The target is a DUF6974 domain-containing protein from Rhodobacterales, possibly just one domain of it: MDSINAKLVSYTVMDLSTEAELEFFISYWEKYASEYVSLLKTKGLIRWRLNRIWNKEGKFTLSQIYEYRDAEAFKECQALMDEHFEKEEHRKFFSKINVILTTSRAITLLDSDELNLS

The starting binder is a 66-residue minibinder: GITLEEFKVRFKERWKVKAKEDGAEFFTKMEILNFMKQVANEEGADVTDEEIYKYADEFIEELKQQ

A model of the two together, with the target as the first chain:
Amino acid sequence: MDSINAKLVSYTVMDLSTEAELEFFISYWEKYASEYVSLLKTKGLIRWRLNRIWNKEGKFTLSQIYEYRDAEAFKECQALMDEHFEKEEHRKFFSKINVILTTSRAITLLDSDELNLS
Amino acid sequence: GITLEEFKVRFKERWKVKAKEDGAEFFTKMEILNFMKQVANEEGADVTDEEIYKYADEFIEELKQQ
């Protein structure tokens, strides 16, 4: 294990069944992402991205990338995510879609922001 | 379709595989609920959304006690 405190990354692929469900899910994040991400940044989220995957014909796919300061930030953000999604307002949105989630968890080995570039 | 009790048995089997592949200790409650809905749909379970939400809460509590 490298002696530097490694950042953690969660990468989630989200497959929706229809374009309508995809658009509905995107509209959720357009409405709530600022609130959600602001909350997570209080406990060490560094970066968040929602991407639409465009090169998979016939698929309705998004990805989310979470970058965390360290393992403690990851754990504290998990608790905040649970608090956020247990609110009925948010559970109601997810009750209306069928999404298949595939998540990978990683540690960052190299980061361009931390390189000595010359 | 299959009953709620049959669904619970099949879900626990599917969970063992999913947890191993994706790292069970890192799932949020929403991710667990979402996977449960996916399995219910795939297995053709004769269950309501409210039954799934109730079982999801019970399952999450069982996980905390392990």

The site on the target has a helical part, running from F74 to K96, a loop from I97 to V99, and a strand carrying I100, L101, T103 and R105. All structures and binding effects here are computed, not measured, and may be mistaken. Each step edits the parent sequence, meaning the best design so far.

Step 1 is L33->F, in binder helix 2. The starting design has no reliable placement on the target, so L33 has no known partners. With this edit, the binder is predicted to bind more tightly, and F33 is kept. The new ring makes no consistent target contact, so any benefit may be indirect.

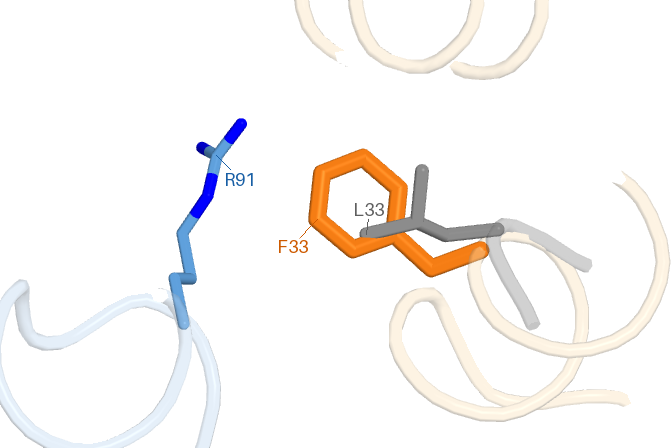
L33->F near target R91, with the old side chain in gray, the new one in orange and the target in blue. These views use one predicted model apiece and draw its polar contacts as dashes; the discussion ignores those that don't recur across predictions.

Step 2 is K29->R, in helix 2. K29 lies against target D82 and E86, with a backbone hydrogen bond to the first and a salt bridge to the second. The predicted change in binding is a large decrease, and the model can no longer place the binder confidently. Arginine keeps the positive charge, so charge alone is apparently not enough.

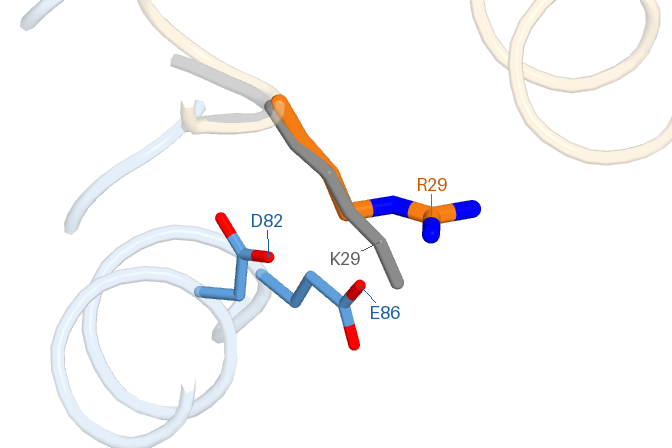
K29->R with target D82 and E86.

Step 3 is G23->I, at a binder loop residue that grazes target R105. Much predicted affinity is lost, along with any dependable pose. Glycine allows backbone angles that a branched residue cannot easily adopt, and the loop may need them.

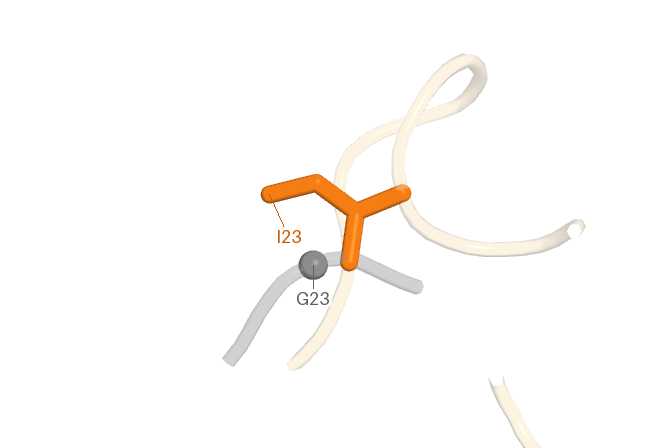
G23->I, laid onto the parent's pose, with no target residue close enough to draw.

Step 4 combines K18->L, F26->Q and Y53->R. K18, in helix 1, hydrogen-bonds to the backbone of target L101. F26, in the loop, rests on target F74 and hydrogen-bonds through its backbone to Q78 and R105. Y53, in helix 3, brushes target R91 and S95. The modelled hold is far looser than the parent's, with no settled pose. Losing an aromatic contact or putting a positive charge near target R91 could each hurt, but the edits cannot be separated.

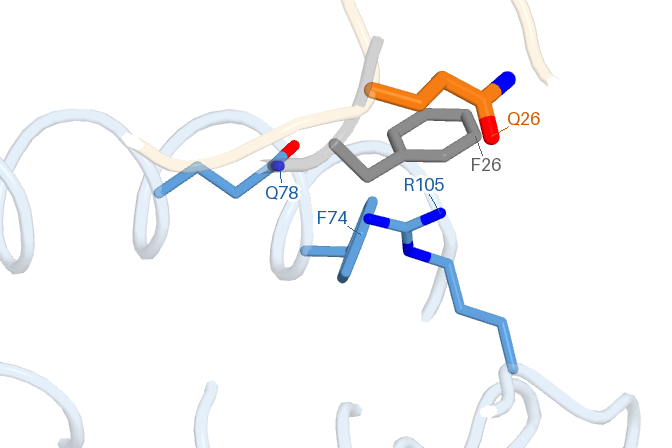
F26->Q with target F74, Q78 and R105.

Step 5 combines F26->M, K29->D and E31->K. F26 and K29 have the contacts just described, and E31, in helix 2, leans on target L101. The variant is predicted to bind much more loosely, and its placement is uncertain. Among several possible causes, D29 would bring a negative charge toward target D82 and E86.

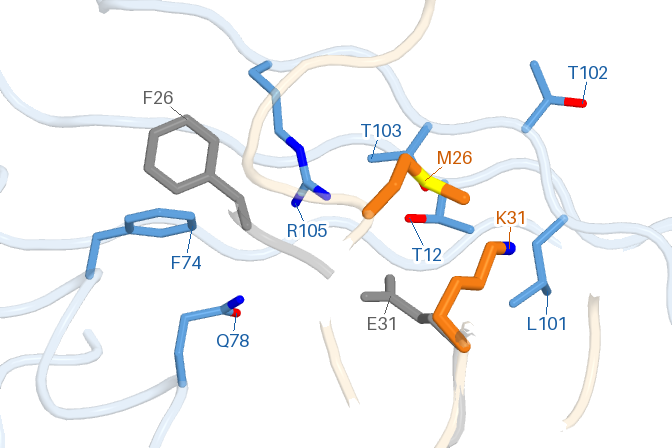
F26->M and E31->K, laid onto the parent's pose, with target residues including F74, Q78, L101 and R105.

Step 6 is Y53->W, at the tyrosine that only skims target R91 and S95. The computed effect is an increase in binding, and W53 joins the parent sequence. It packs against target F85, E86 and R91, while binder T28 reaches target Q78 and binder E50 forms a salt bridge with R91. The larger ring probably fills space that tyrosine leaves open.

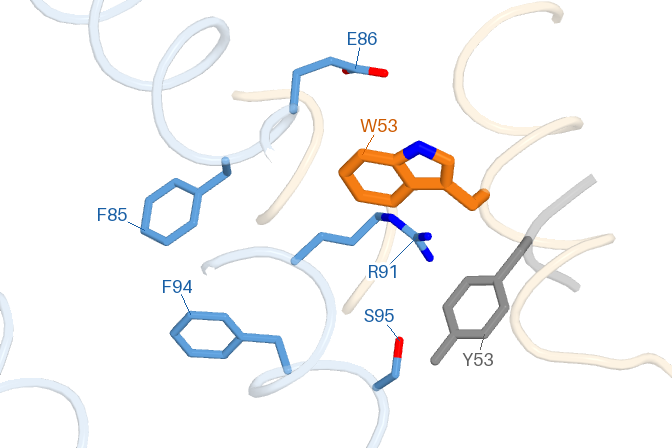
Y53->W with target F85, E86, R91, F94 and S95.

Step 7 is K29->H. The lysine still has its backbone hydrogen bond to target D82 and its salt bridge to E86. Predicted affinity falls sharply, and no trustworthy pose remains. Histidine is shorter and mostly neutral, so it may give up the salt bridge with nothing in this parent to compensate.

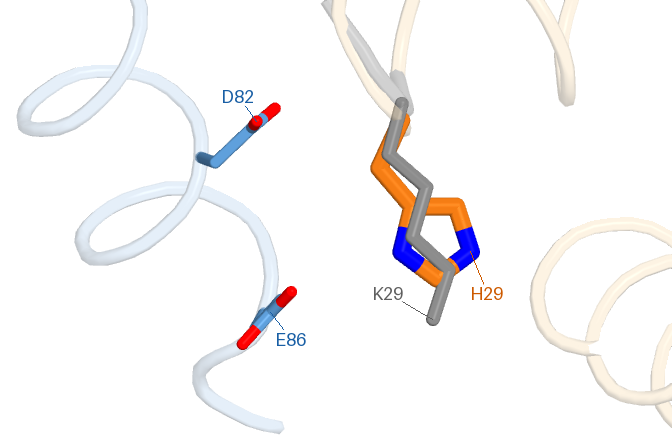
K29->H with target D82 and E86.

Step 8 is F27->Q, at a loop residue in faint contact with target Q78, T103 and R105. The predicted hold is looser than the parent's. Q27 still grazes Q78 and R105, and binder E31 gains a salt bridge to R105, but binder D22 loses its grip on target T102 and T103. The phenylalanine may be shaping the binder's loop.

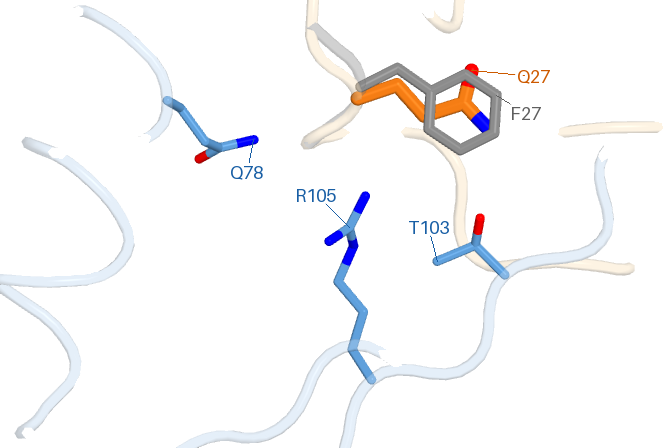
F27->Q with target Q78, T103 and R105.

Step 9 is M30->Y, in helix 2, where methionine nestles against target F85, R91 and F94. This variant is expected to bind more loosely. Y30 keeps both phenylalanines but loses R91. Although binder K29 now packs on target E86, W53 leaves it, and the salt bridge from binder E50 to R91 breaks. A rigid polar ring may be too bulky here.

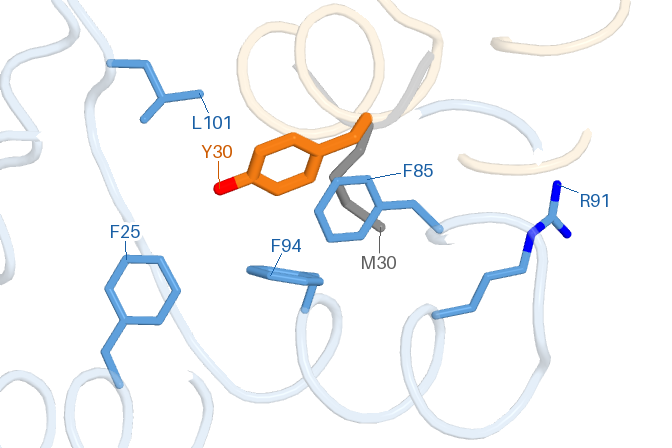
M30->Y with target F25, F85, R91, F94 and L101.

Step 10 combines K29->H, M30->L and N34->L, all in helix 2. K29 engages target D82 and E86, M30 meets F85, R91 and F94, and N34 touches V99. Predicted binding increases, and all three edits are carried forward. H29 stays on target D82 without the salt bridge to E86, L30 keeps F85 and F94, and L34 spreads across F94, V99 and L101. Binder W53 gains a hydrogen bond to target S95, and D57 replaces E50 as the partner of target R91, while T28 and K37 lose contacts.

Since K29->H fares badly alone, the leucine edits seem to offset it or change its setting. Better coverage of the hydrophobic patch is plausible, though neither leucine is tested alone.

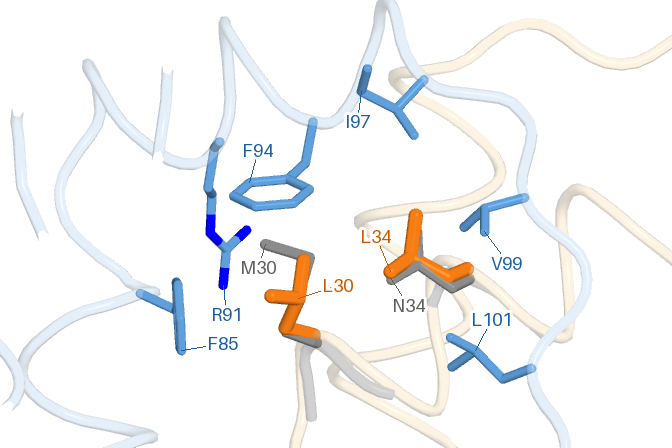
N34->L and M30->L with target F85, R91, F94, I97, V99 and L101.

Step 11 combines D22->N, L34->H and E42->K. D22, in helix 1, contacts target T102 and T103 and hydrogen-bonds to the latter's backbone. L34 covers the hydrophobic patch, and E42, in helix 2, just reaches target I100. The result is a large loss of predicted affinity. N22 only grazes T103, K42 has no lasting contact, and binder K18 and E31 both release target L101. H34 keeps leucine's neighbours but may be too polar for them, one of several possible causes.

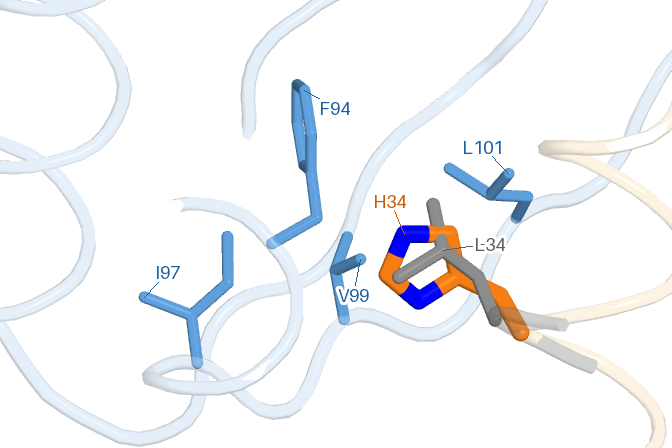
L34->H with target F94, I97, V99 and L101.

Step 12 is E31->N, where glutamate rests on target L101. The modelled hold is about as firm as before, so the parent sequence stays. N31 makes the same contact, which suggests the charge is dispensable.

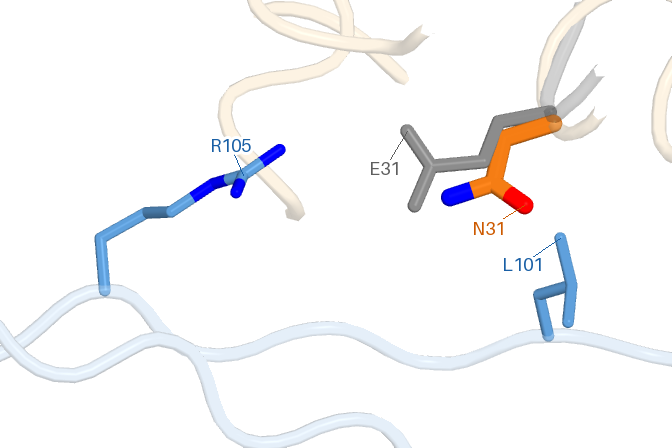
E31->N with target L101 and R105.

Step 13 is F26->Y, at the ring lying on target F74, whose backbone hydrogen-bonds to Q78. The variant is predicted to bind much as before and is not adopted. Y26 preserves both interactions, and its hydroxyl appears to add little.

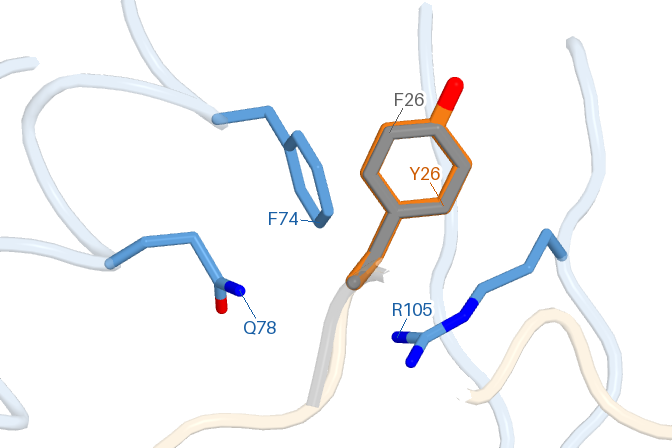
F26->Y with target F74, Q78 and R105.

Step 14 is F33->Y. In the current parent, F33 sits against target F94 and S95. Computed binding is essentially unchanged, so F33 remains. Y33 keeps F94 and hydrogen-bonds to S95, while binder K37 bonds to the backbone of F94. New hydrogen bonds may merely replace those made with water.

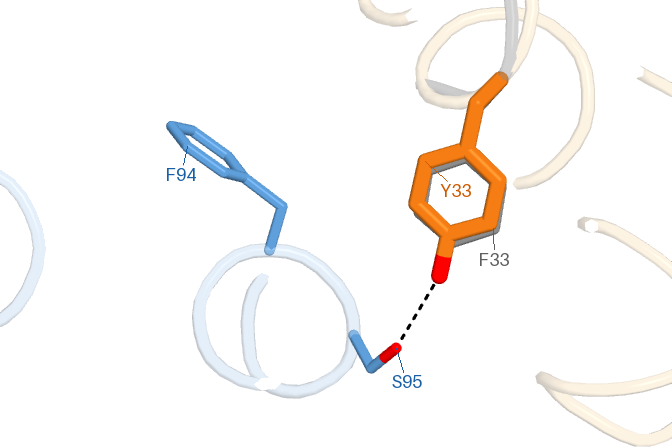
F33->Y with target F94 and S95.

Step 15 combines L30->P, L34->Q and E42->R. L30 meets target F85 and F94, L34 covers F94, V99 and L101, and E42 skims I100. Predicted affinity drops. P30 keeps both partners, Q34 hydrogen-bonds to the target backbone at F94, I97 and V99, and R42 has no stable contact. Binder F26 and H29 gain contacts, but N41 loses its bond to target N98. Proline may strain the helix, or polar bonds may not repay the loss of leucine.

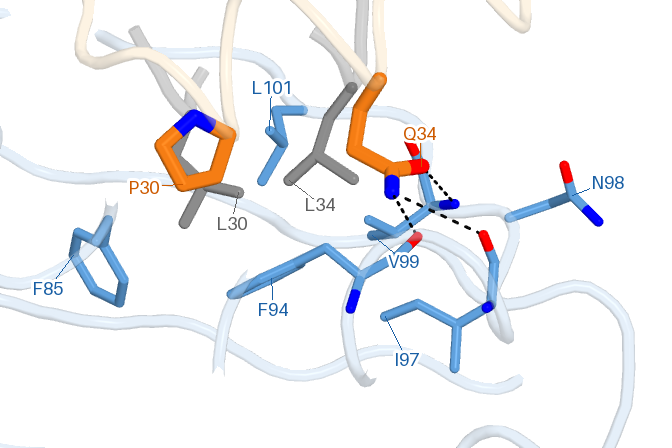
L34->Q and L30->P with target F85, F94, I97, N98, V99 and L101.

Step 16 is A56->L, at a helix 3 position with no regular target contact. The predicted hold is firmer, and L56 is kept. It too stays off the target. Binder K37 gains a hydrogen bond to the backbone of target F94, while binder K18 and D22 lose theirs to L101 and T103. These shifts do not explain the gain, which might come from packing within the binder.

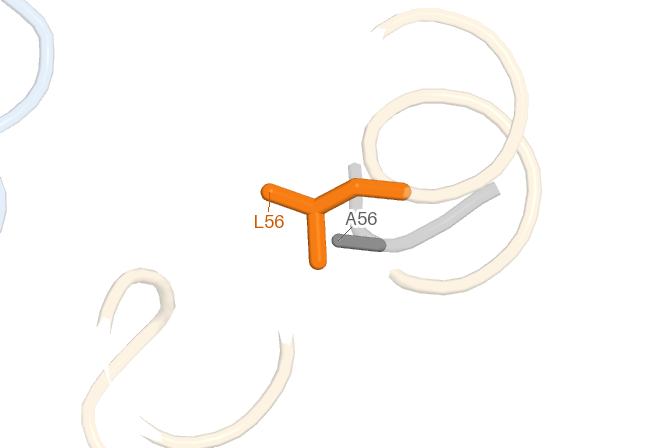
A56->L, with no target residue close enough to draw.

Step 17 is D49->A, in helix 3, where aspartate lies against target S95. The binder is predicted to bind more tightly, and A49 enters the parent sequence. Alanine keeps that contact, binder K37 gains a hydrogen bond to target N98, and F33 leaves S95. A small neutral group probably costs less to bury than a carboxylate.

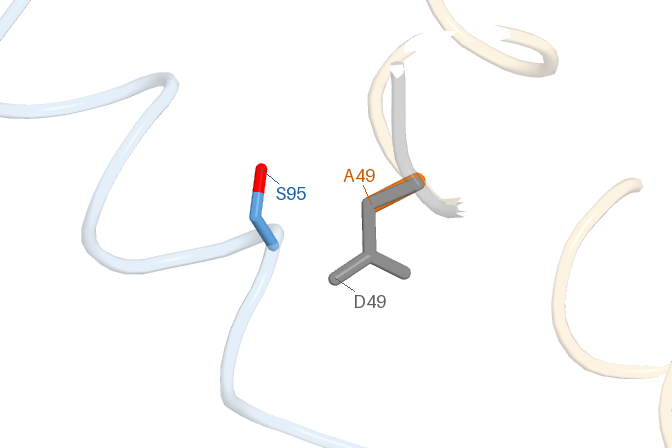
D49->A with target S95.

Step 18 combines F27->L, L30->M and L34->M. F27 brushes target Q78, while the leucines cover F85, F94, V99 and L101. The modelled change is a decrease in binding. The methionines keep those partners, M34 adds target I97, L27 grazes Q78 and R105, and the backbone of binder E25 bonds to Q78. The contacts offer no clear cause; methionine's flexibility or the missing ring at 27 could contribute.

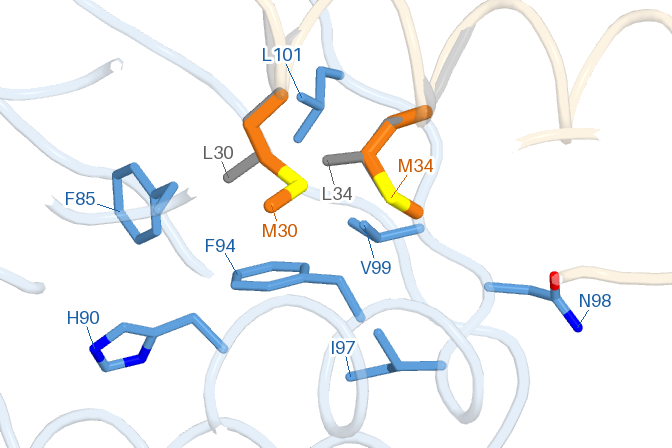
L34->M and L30->M with target residues including F85, F94, I97, V99 and L101.

Step 19 combines T28->E, F33->M and L34->I. T28, in the loop, touches target M81, F33 rests on F94, and L34 spans F94, V99 and L101. A great deal of predicted affinity is lost. M33 and I34 keep the same partners, E28 adds target Q78 and a salt bridge to R105, and binder E31 bonds to T103. However, binder K37 loses target N98 and A49 loses S95. Changed side-chain shapes may unseat helix 2, though no single edit can be blamed.

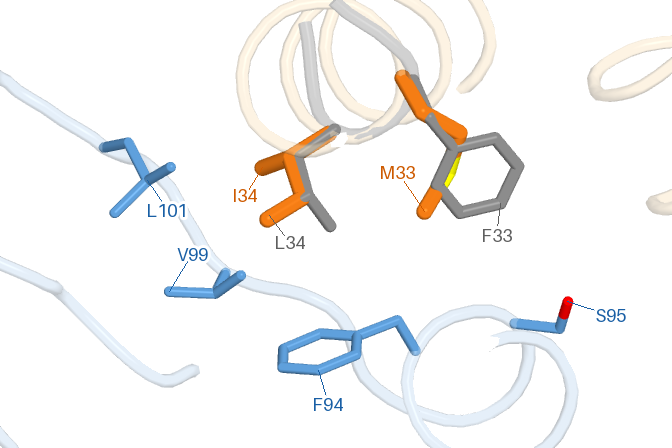
L34->I and F33->M with target F94, S95, V99 and L101.

The best design comes from step 17 and carries K29->H, M30->L, L33->F, N34->L, D49->A, Y53->W and A56->L. It has a confidently modelled interface and is predicted to bind far better than the start.

Its sequence is: GITLEEFKVRFKERWKVKAKEDGAEFFTHLEIFLFMKQVANEEGADVTAEEIWKYLDEFIEELKQQ

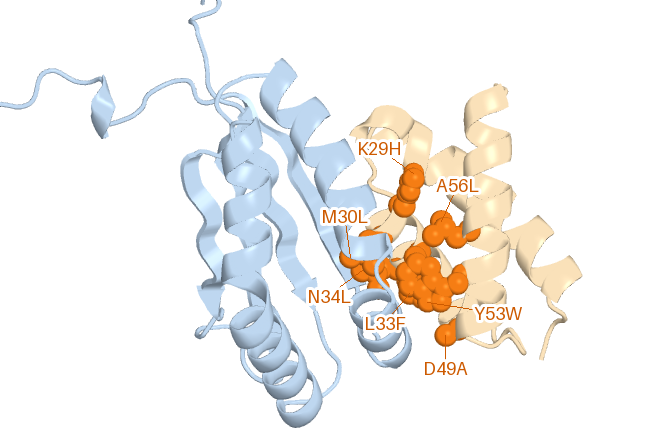
The whole final complex, with the target in pale blue, the binder in pale orange and the changed side chains as orange spheres.

For this target, the predictions favor a hydrophobic face on binder helix 2: leucines at 30 and 34 covering target F85, F94, V99 and L101, and an aromatic ring at 33 beside F94. In the loop, phenylalanine or tyrosine at 26 suits target F74. On helix 3, they favor tryptophan at 53 against target R91 and S95, a small neutral residue at 49 and leucine at 56, away from the interface.

Polar binder residues complete the modelled interface. H29 meets target D82, K37 bonds to the target backbone at F94, S95 and I97, and K37 and N41 both reach N98. D57 pairs with target R91 despite the like charge of E86 nearby, and E31 pairs with R105, although asparagine serves about as well at 31 in an earlier parent.

The predictions argue against isoleucine at 23, glutamine at 27, tyrosine at 30, and arginine or histidine at 29 as a lone edit. Every variant that replaces L34 also fares worse, though always alongside other edits. Extra hydrogen bonds and salt bridges do not reliably help, and the favored design leaves the hydrophobic patch to well-fitting nonpolar side chains.